The binder covers a surface of cfp10A, the 9.5 kDa culture filtrate antigen of Actinomycetes, where exposed strands present tyrosine, methionine and isoleucine. Beside them lie an acidic loop containing a glycine and a short helix with arginines in and near it. Every structure and outcome here comes from computer prediction, and none from a binding experiment.

Target sequence: MATVRLPSVLRPYVGGERELEVDAASLRTLLDDLRERFPALERRLRDESGRLRRYVNFYVDGDECRTIDGIDTPLRSGSEVMIIPAVAGG

Starting minibinder, 85 residues: SITFAQAREDLIDFRKYVAKQVLKKAENGISVEEILGSIRRAKVIESEDLKAFPELQESFAKFIKELISHVEKGEWKEVEAMIYQ

This is the structural model for those sequences.
Amino acid sequence: MATVRLPSVLRPYVGGERELEVDAASLRTLLDDLRERFPALERRLRDESGRLRRYVNFYVDGDECRTIDGIDTPLRSGSEVMIIPAVAGG
Amino acid sequence: SITFAQAREDLIDFRKYVAKQVLKKAENGISVEEILGSIRRAKVIESEDLKAFPELQESFAKFIKELISHVEKGEWKEVEAMIYQ
């Protein structure tokens, strides 16, 4: 189970929850799970083509995912994902 | 748009996250040099939260400078204390 920590602006899309637990082996599968459970949240995170939005940063265990493997960044049990909305160019 | 209270809460959440990940990396044998690189990349966040409120941006920068100092000196108990302030 990975923990996903949400910034205040995204919490309304999940009923006000500050964090979610997701069973996923990668950021991609985590986002696929969010699409099933919270489609309005997922639309804020990925575009129509399934790519991560430029204005959103995903930290996986302390490192921004684009410095690792992007959307295919692996997750392990106990991984902590922090979502940070960014202004242009992150 | 976001309120000051929301931005402050998001900043507190993020800085706690950063300090926690620093400790985890140290426990997993990640080098001080690599940990410092990770911290420096984190400080370039241009989140809407921080850009809207320069006072919070300054507070975050001070937190990061303190964190870097403790990591450079190997003061892990002090890093842990930063999580629970």

The binder's first helix runs from target S8 and R11, across Y59, M82 and I84, to E80 and the acidic loop, D61 to E64. Its second helix reaches from that loop toward target V87. Each variant mutates the working design, the best binder so far.

## Variant 1

What follows from D10G and Q21E in helix 1, with A42G in helix 2? The variant is expected to be a much weaker binder, and the prediction cannot place it reliably. In the working design, D10 hydrogen-bonds to target S8 and pairs with R11, while binder Q21 hydrogen-bonds to target E80. Glycines may loosen both helices, and a glutamate may be repelled by E80, but these effects cannot be separated.

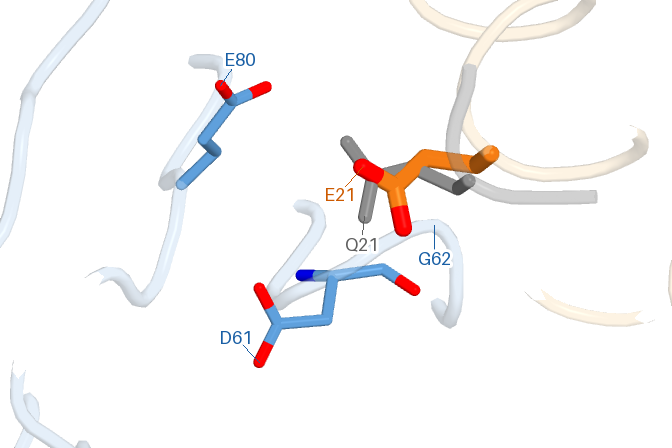
Q21E beside target D61, G62 and E80, with the old side chain gray, the new one orange and target residues blue. The close-ups each come from a single predicted structure, whose polar contacts are dashed; a bond that most other predictions lack is treated as absent in the text.

## Variant 2

How does helix 1 respond to D10L, Y17L and K25L? The design underperforms badly in silico, with no dependable bound arrangement. Binder Y17 normally lies against target Y59 and M82 and hydrogen-bonds to the target backbone, while K25 forms a salt bridge with target D63. Leucine side chains cannot make these polar links, or those of D10, which plausibly explains the combined loss.

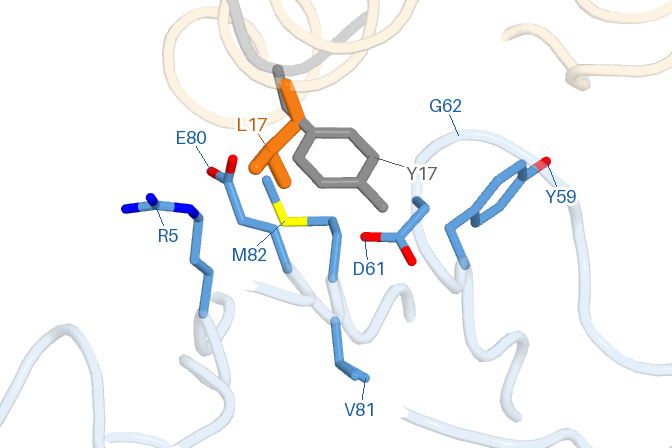
Y17L, laid onto the earlier design's pose, among target R5, Y59, D61, G62, E80, V81 and M82.

## Variant 3

What does A42N do alone in helix 2? Predicted binding stays about the same, so the mutation is not kept. Alanine only grazes target Y59, whereas asparagine rests against it and hydrogen-bonds to the backbone of target G62 and E64. Binder E48 meanwhile loses its contact with target V87, perhaps offsetting the gain.

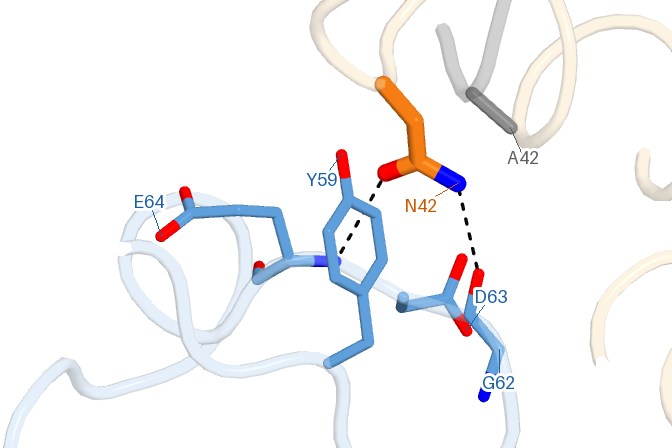
A42N beside target Y59, G62, D63 and E64.

## Variant 4

What happens with I2K near the N-terminus, D13P in helix 1 and R41I in helix 2? A far weaker binder is expected, and its position on the target is uncertain. The mutations remove the charges behind the salt bridges from D13 to target R11 and from R41 to target D63. Proline, lacking a backbone NH, may also disrupt helix 1, though no mutation is tested alone.

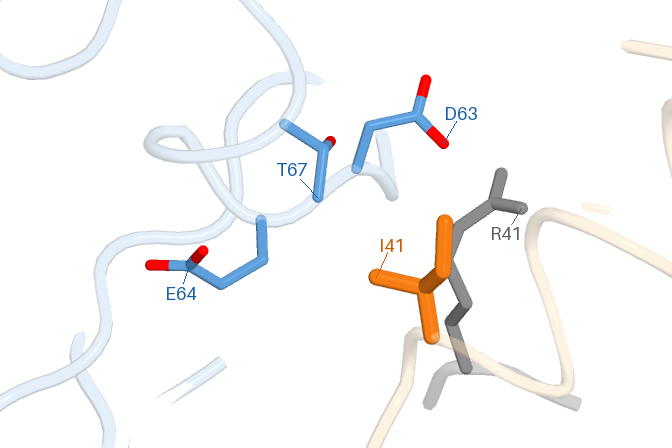
R41I near target D63, E64 and T67.

## Variant 5

How does F14L, in the middle of helix 1, compare? It performs about equally in silico, and F14 stays. Phenylalanine covers target Y59, M82 and I84, while the smaller leucine just brushes the latter two. The backbone hydrogen bond between binder E46 and target V87 also disappears. The contacts do not explain why this costs so little.

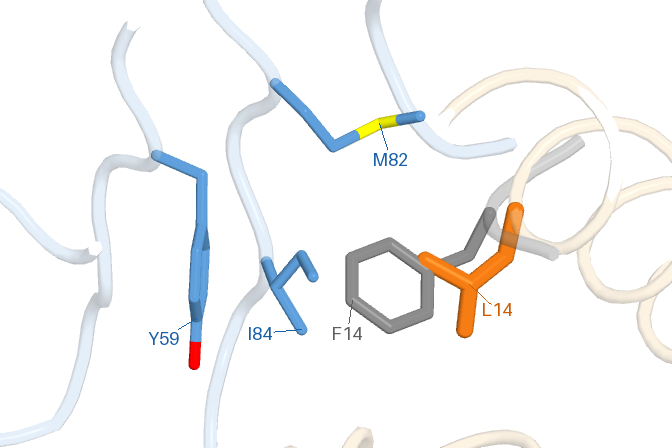
F14L facing target Y59, M82 and I84.

## Variant 6

What comes of Q21R in helix 1 with S38Y and R41Q in helix 2? This combination greatly underperforms in silico and yields no trustworthy complex. All three original residues engage the target's acidic loop: Q21 lies against D61 and G62, S38 hydrogen-bonds to G62 and D63, and R41 pairs with D63. Arginine at 21 might suit the local charge, but the added bulk at 21 and 38 may crowd the loop.

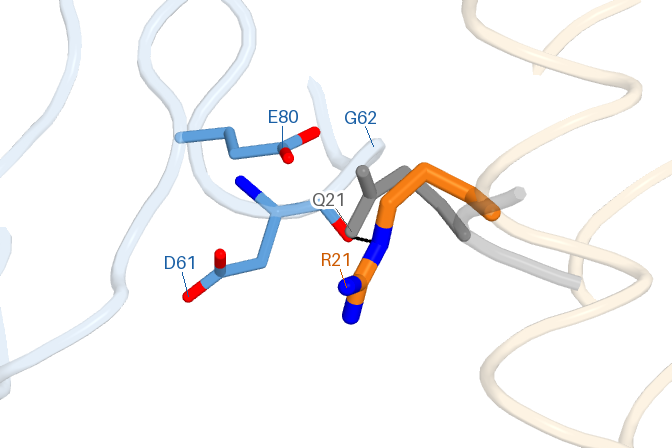
Q21R near target D61, G62 and E80.

## Variant 7

What about Q21H in helix 1 with S38A and A42N in helix 2? Expected binding is essentially unchanged, and none is carried forward. Histidine keeps the hydrogen bond to target E80 and adds one to the D61 backbone, and binder N42 again reaches the loop's backbone. Alanine gives up the hydrogen bonds of S38, and binder K24 loses its salt bridge to target E80, so gains and losses may cancel.

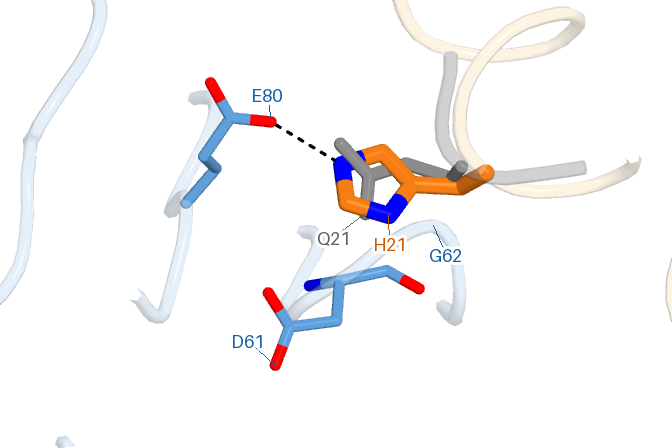
Q21H beside target D61, G62 and E80.

## Variant 8

How do F14W, Y17D and K25N fare together in helix 1? The result is expected to be a much weaker binder, with no clear placement on the target. Aspartate removes the ring of Y17 and would put negative charge near target E80. Asparagine forfeits the salt bridge to target D63, and tryptophan needs more room over target M82 and I84. Any of these could contribute.

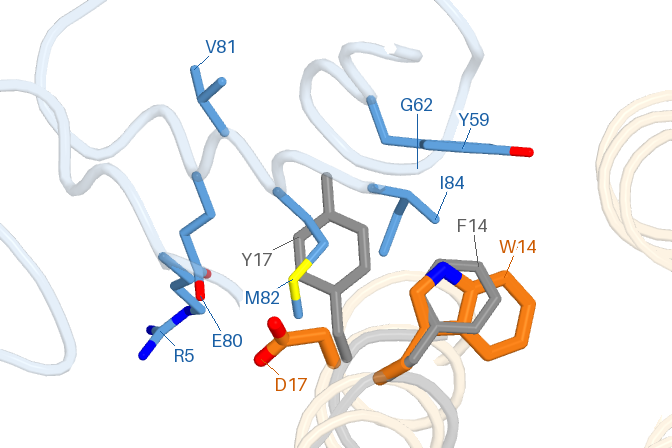
Y17D and F14W, laid onto the earlier design's pose, with target R5, Y59, G62, E80, V81, M82 and I84.

## Variant 9

What is the effect of S38F alone in helix 2? In silico, it underperforms by a wide margin. Serine hydrogen-bonds to target D63 and the G62 backbone, whereas phenylalanine merely leans on G62. A new contact between binder I45 and target I84 does not compensate. Since alanine is tolerated here in variant 7, albeit alongside other mutations, bulk seems a likelier cause than the missing hydroxyl.

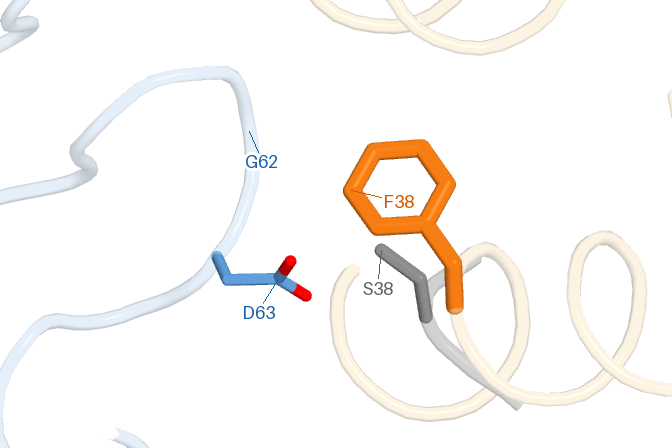
S38F next to target G62 and D63.

## Variant 10

One helical turn along, what does R41W do? It is expected to make a weaker binder. Tryptophan lies against target Y59, E64 and T67, and binder E46 gains contact with target V87, but the salt bridge to target D63 is gone. Beside this acidic loop, a positive charge appears to be worth more than extra packing.

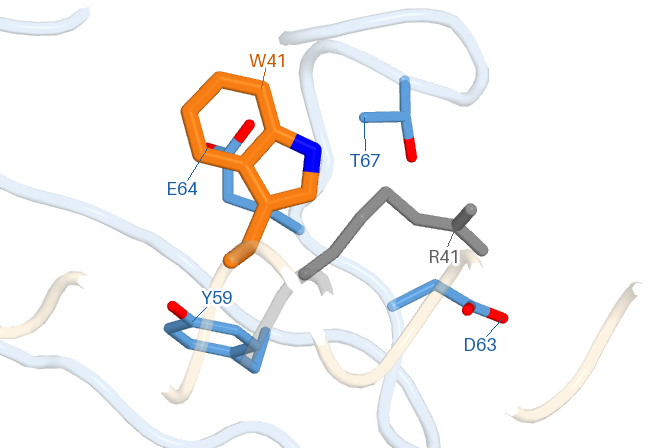
R41W among target Y59, D63, E64 and T67.

## Variant 11

What results from E46M and D49T in helix 2, with E58K in helix 3? The variant outperforms in silico and becomes the working design. Position 46 trades a backbone hydrogen bond with target V87 for methionine packing against target I84. T49 lightly touches target I84, P85 and V87, where D49 has no lasting contact, and position 58 stays off the interface. Elsewhere, binder K25 gains contacts with target G62, while binder E48 leaves target V87.

Methionine suits the nonpolar I84, and shedding acidic residues may ease the approach to an acidic surface, but the credit belongs to the set.

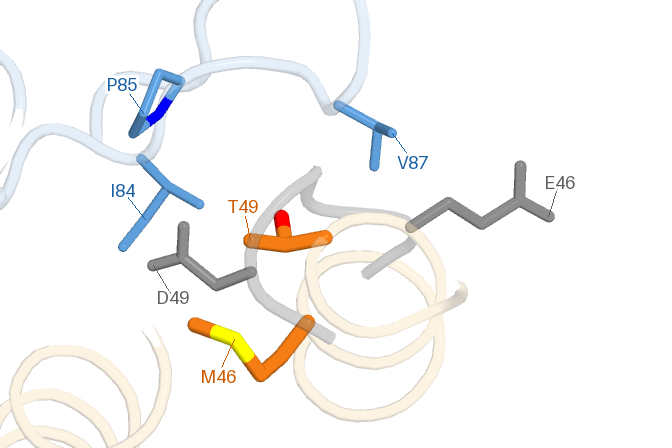
E46M and D49T, with the old binder laid onto the new pose, near target I84, P85 and V87.

## Variant 12

Does A5P, early in helix 1, change anything? The variant is level with the working design in silico and is set aside. Neither residue makes a lasting target contact. Proline is often tolerated in a helix's first turn, where its missing NH matters little, and that may apply here.

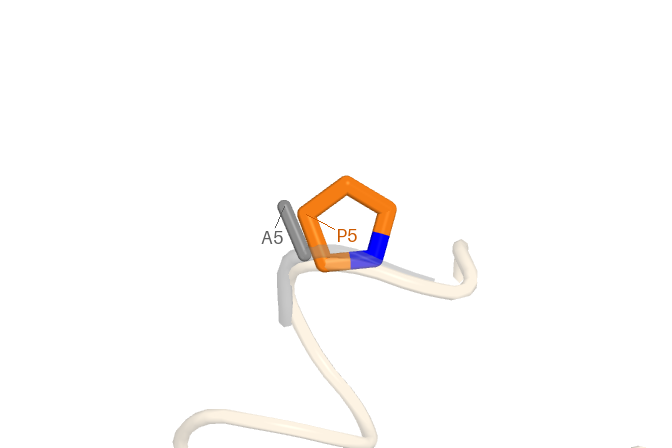
A5P, with no target residue close enough to draw.

## Variant 13

How does A19V, further along helix 1, perform? Predicted binding hardly moves, so alanine remains. Position 19 does not engage the target in either form, but its neighbour K20 loses its packing and salt bridge with target E80. K20 also moves away from the like-charged target R5, so lost attraction and relieved repulsion may balance.

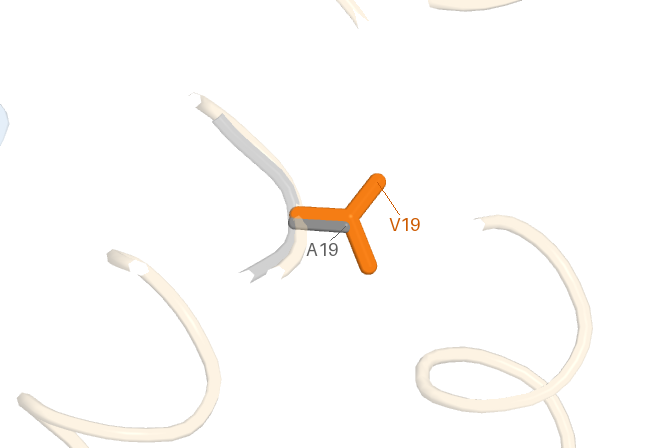
A19V, with no target residue within drawing range.

## Variant 14

What does A42S bring to helix 2? It is expected to bind about as well and is not adopted. In place of alanine's glancing contact with target Y59, serine hydrogen-bonds to the backbone of target G62, and binder Y17 regains a bond to the target Y59 backbone. However, binder K25 and S38 lose their own bonds to G62, which suggests a reshuffling with little net benefit.

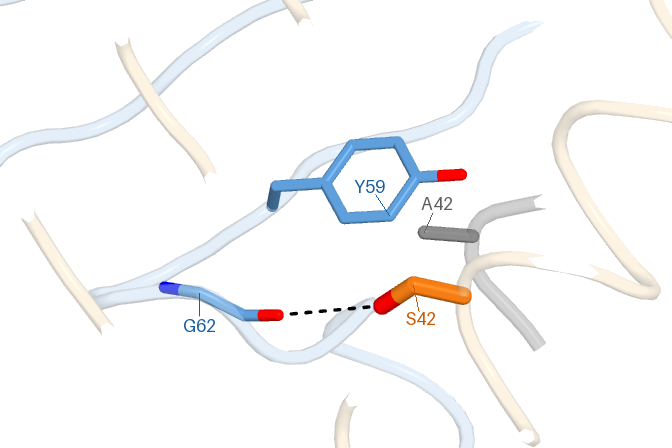
A42S beside target Y59 and G62.

## Variant 15

How does A42N behave in the current working design? It is expected to give a stronger binder and is carried forward. Asparagine hydrogen-bonds to the backbone of target G62, which alanine's side chain cannot do. Binder Y17 gains a bond to the target Y59 backbone, binder K25 shifts its backbone partner from target G62 to D61, and binder T49 now bonds to target N57. On the debit side, binder Q6 leaves target S8, and binder D10 loses its salt bridge to target R11.

The same mutation is neutral in variant 3, so its value seems to depend on the mutations of variant 11, possibly through T49.

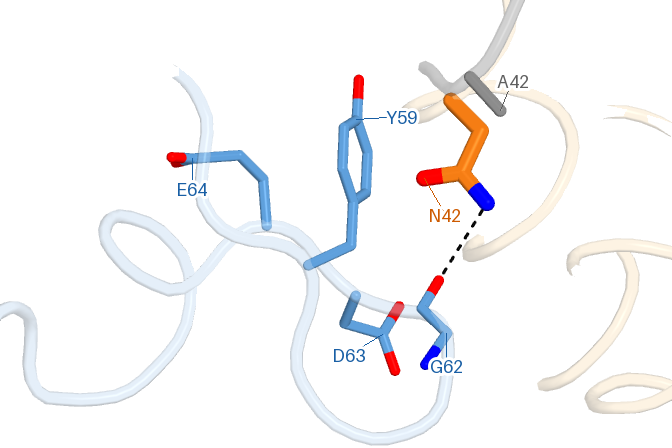
A42N with target Y59, G62, D63 and E64.

## Variant 16

What does S38W do in helix 2? It underperforms heavily in silico. Tryptophan keeps a hydrogen bond to target D63 and adds packing and a backbone bond at target G62. Yet binder F14 loses contact with target Y59, and binder Y17 loses bonds to the backbone of target Y59 and D61. As with phenylalanine, size is the likely problem, and here the ring may pry helix 1 out of place.

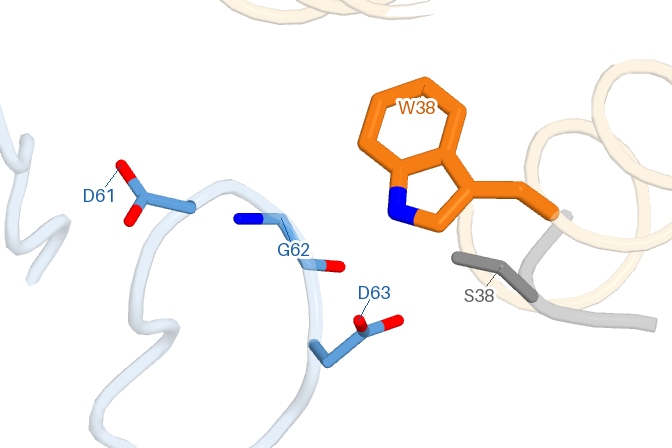
S38W beside target D61, G62 and D63.

## Variant 17

What is the consequence of E9M in helix 1? There is no appreciable change in predicted binding, and E9 is retained. Glutamate forms salt bridges with target R11 and R18, while methionine only skims target S8. These bridges may add little because binder D13 pairs with the same arginines in the working design.

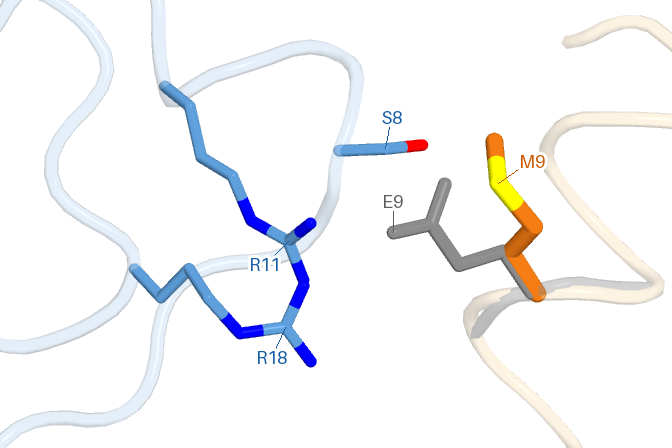
E9M near target S8, R11 and R18.

## Variant 18

How do A19V, T49N and K58E, in helices 1, 2 and 3, act together? They roughly match the working design in silico and are not kept. Asparagine, like threonine, hydrogen-bonds to target N57 and rests against A86. Positions 19 and 58 remain off the interface, and binder K20 again withdraws from target E80 and R5. The result hints that lysine at 58 is dispensable, although its reversal is not tested alone.

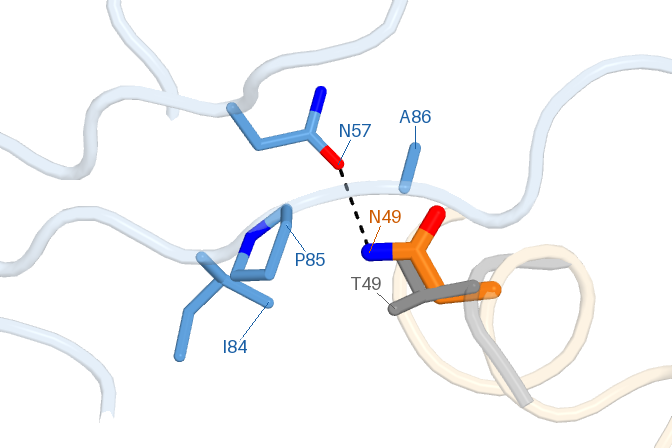
T49N beside target N57, I84, P85 and A86.

## What the target wants

The best design is variant 15, which carries A42N, E46M, D49T and E58K. It far outperforms the starting design in silico, and its interface is predicted with confidence.

Final sequence: SITFAQAREDLIDFRKYVAKQVLKKAENGISVEEILGSIRRNKVIMSETLKAFPELQKSFAKFIKELISHVEKGEWKEVEAMIYQ

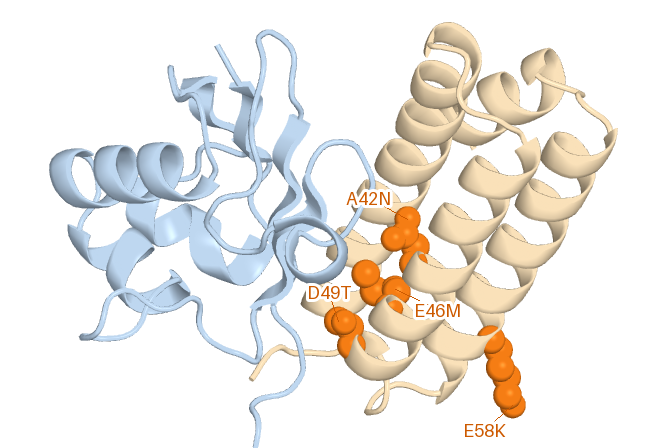
The final complex, with the target pale blue, the binder pale orange and the side chains that differ from the start as orange spheres.

The predictions favor a binder that covers the target's nonpolar strand residues and offers hydrogen bonds and positive charge to its acidic loop. In the modelled complex, binder F14, Y17 and M46 cover target Y59, M82 and I84, with Y17 also bonding to the backbone. Leucine is tolerated at 14.

Around the acidic loop, the favored binder residues are a small one at 38, asparagine at 42, a polar one such as glutamine or histidine at 21, and positive side chains at 25 and 41 facing target D63. Toward the edges, threonine or asparagine at 49 meets target N57, and binder D10 and D13 engage target S8 and the nearby arginines. Binder positions 5, 9 and 19 accept the substitutions tried.

The predictions most clearly disfavor a large ring at 38 and, less severely, tryptophan in place of R41. Combinations that replace Y17 or D10, or put glycine or proline within the interface helices beyond their first turn, also fare very poorly, though each mutation's share remains unresolved.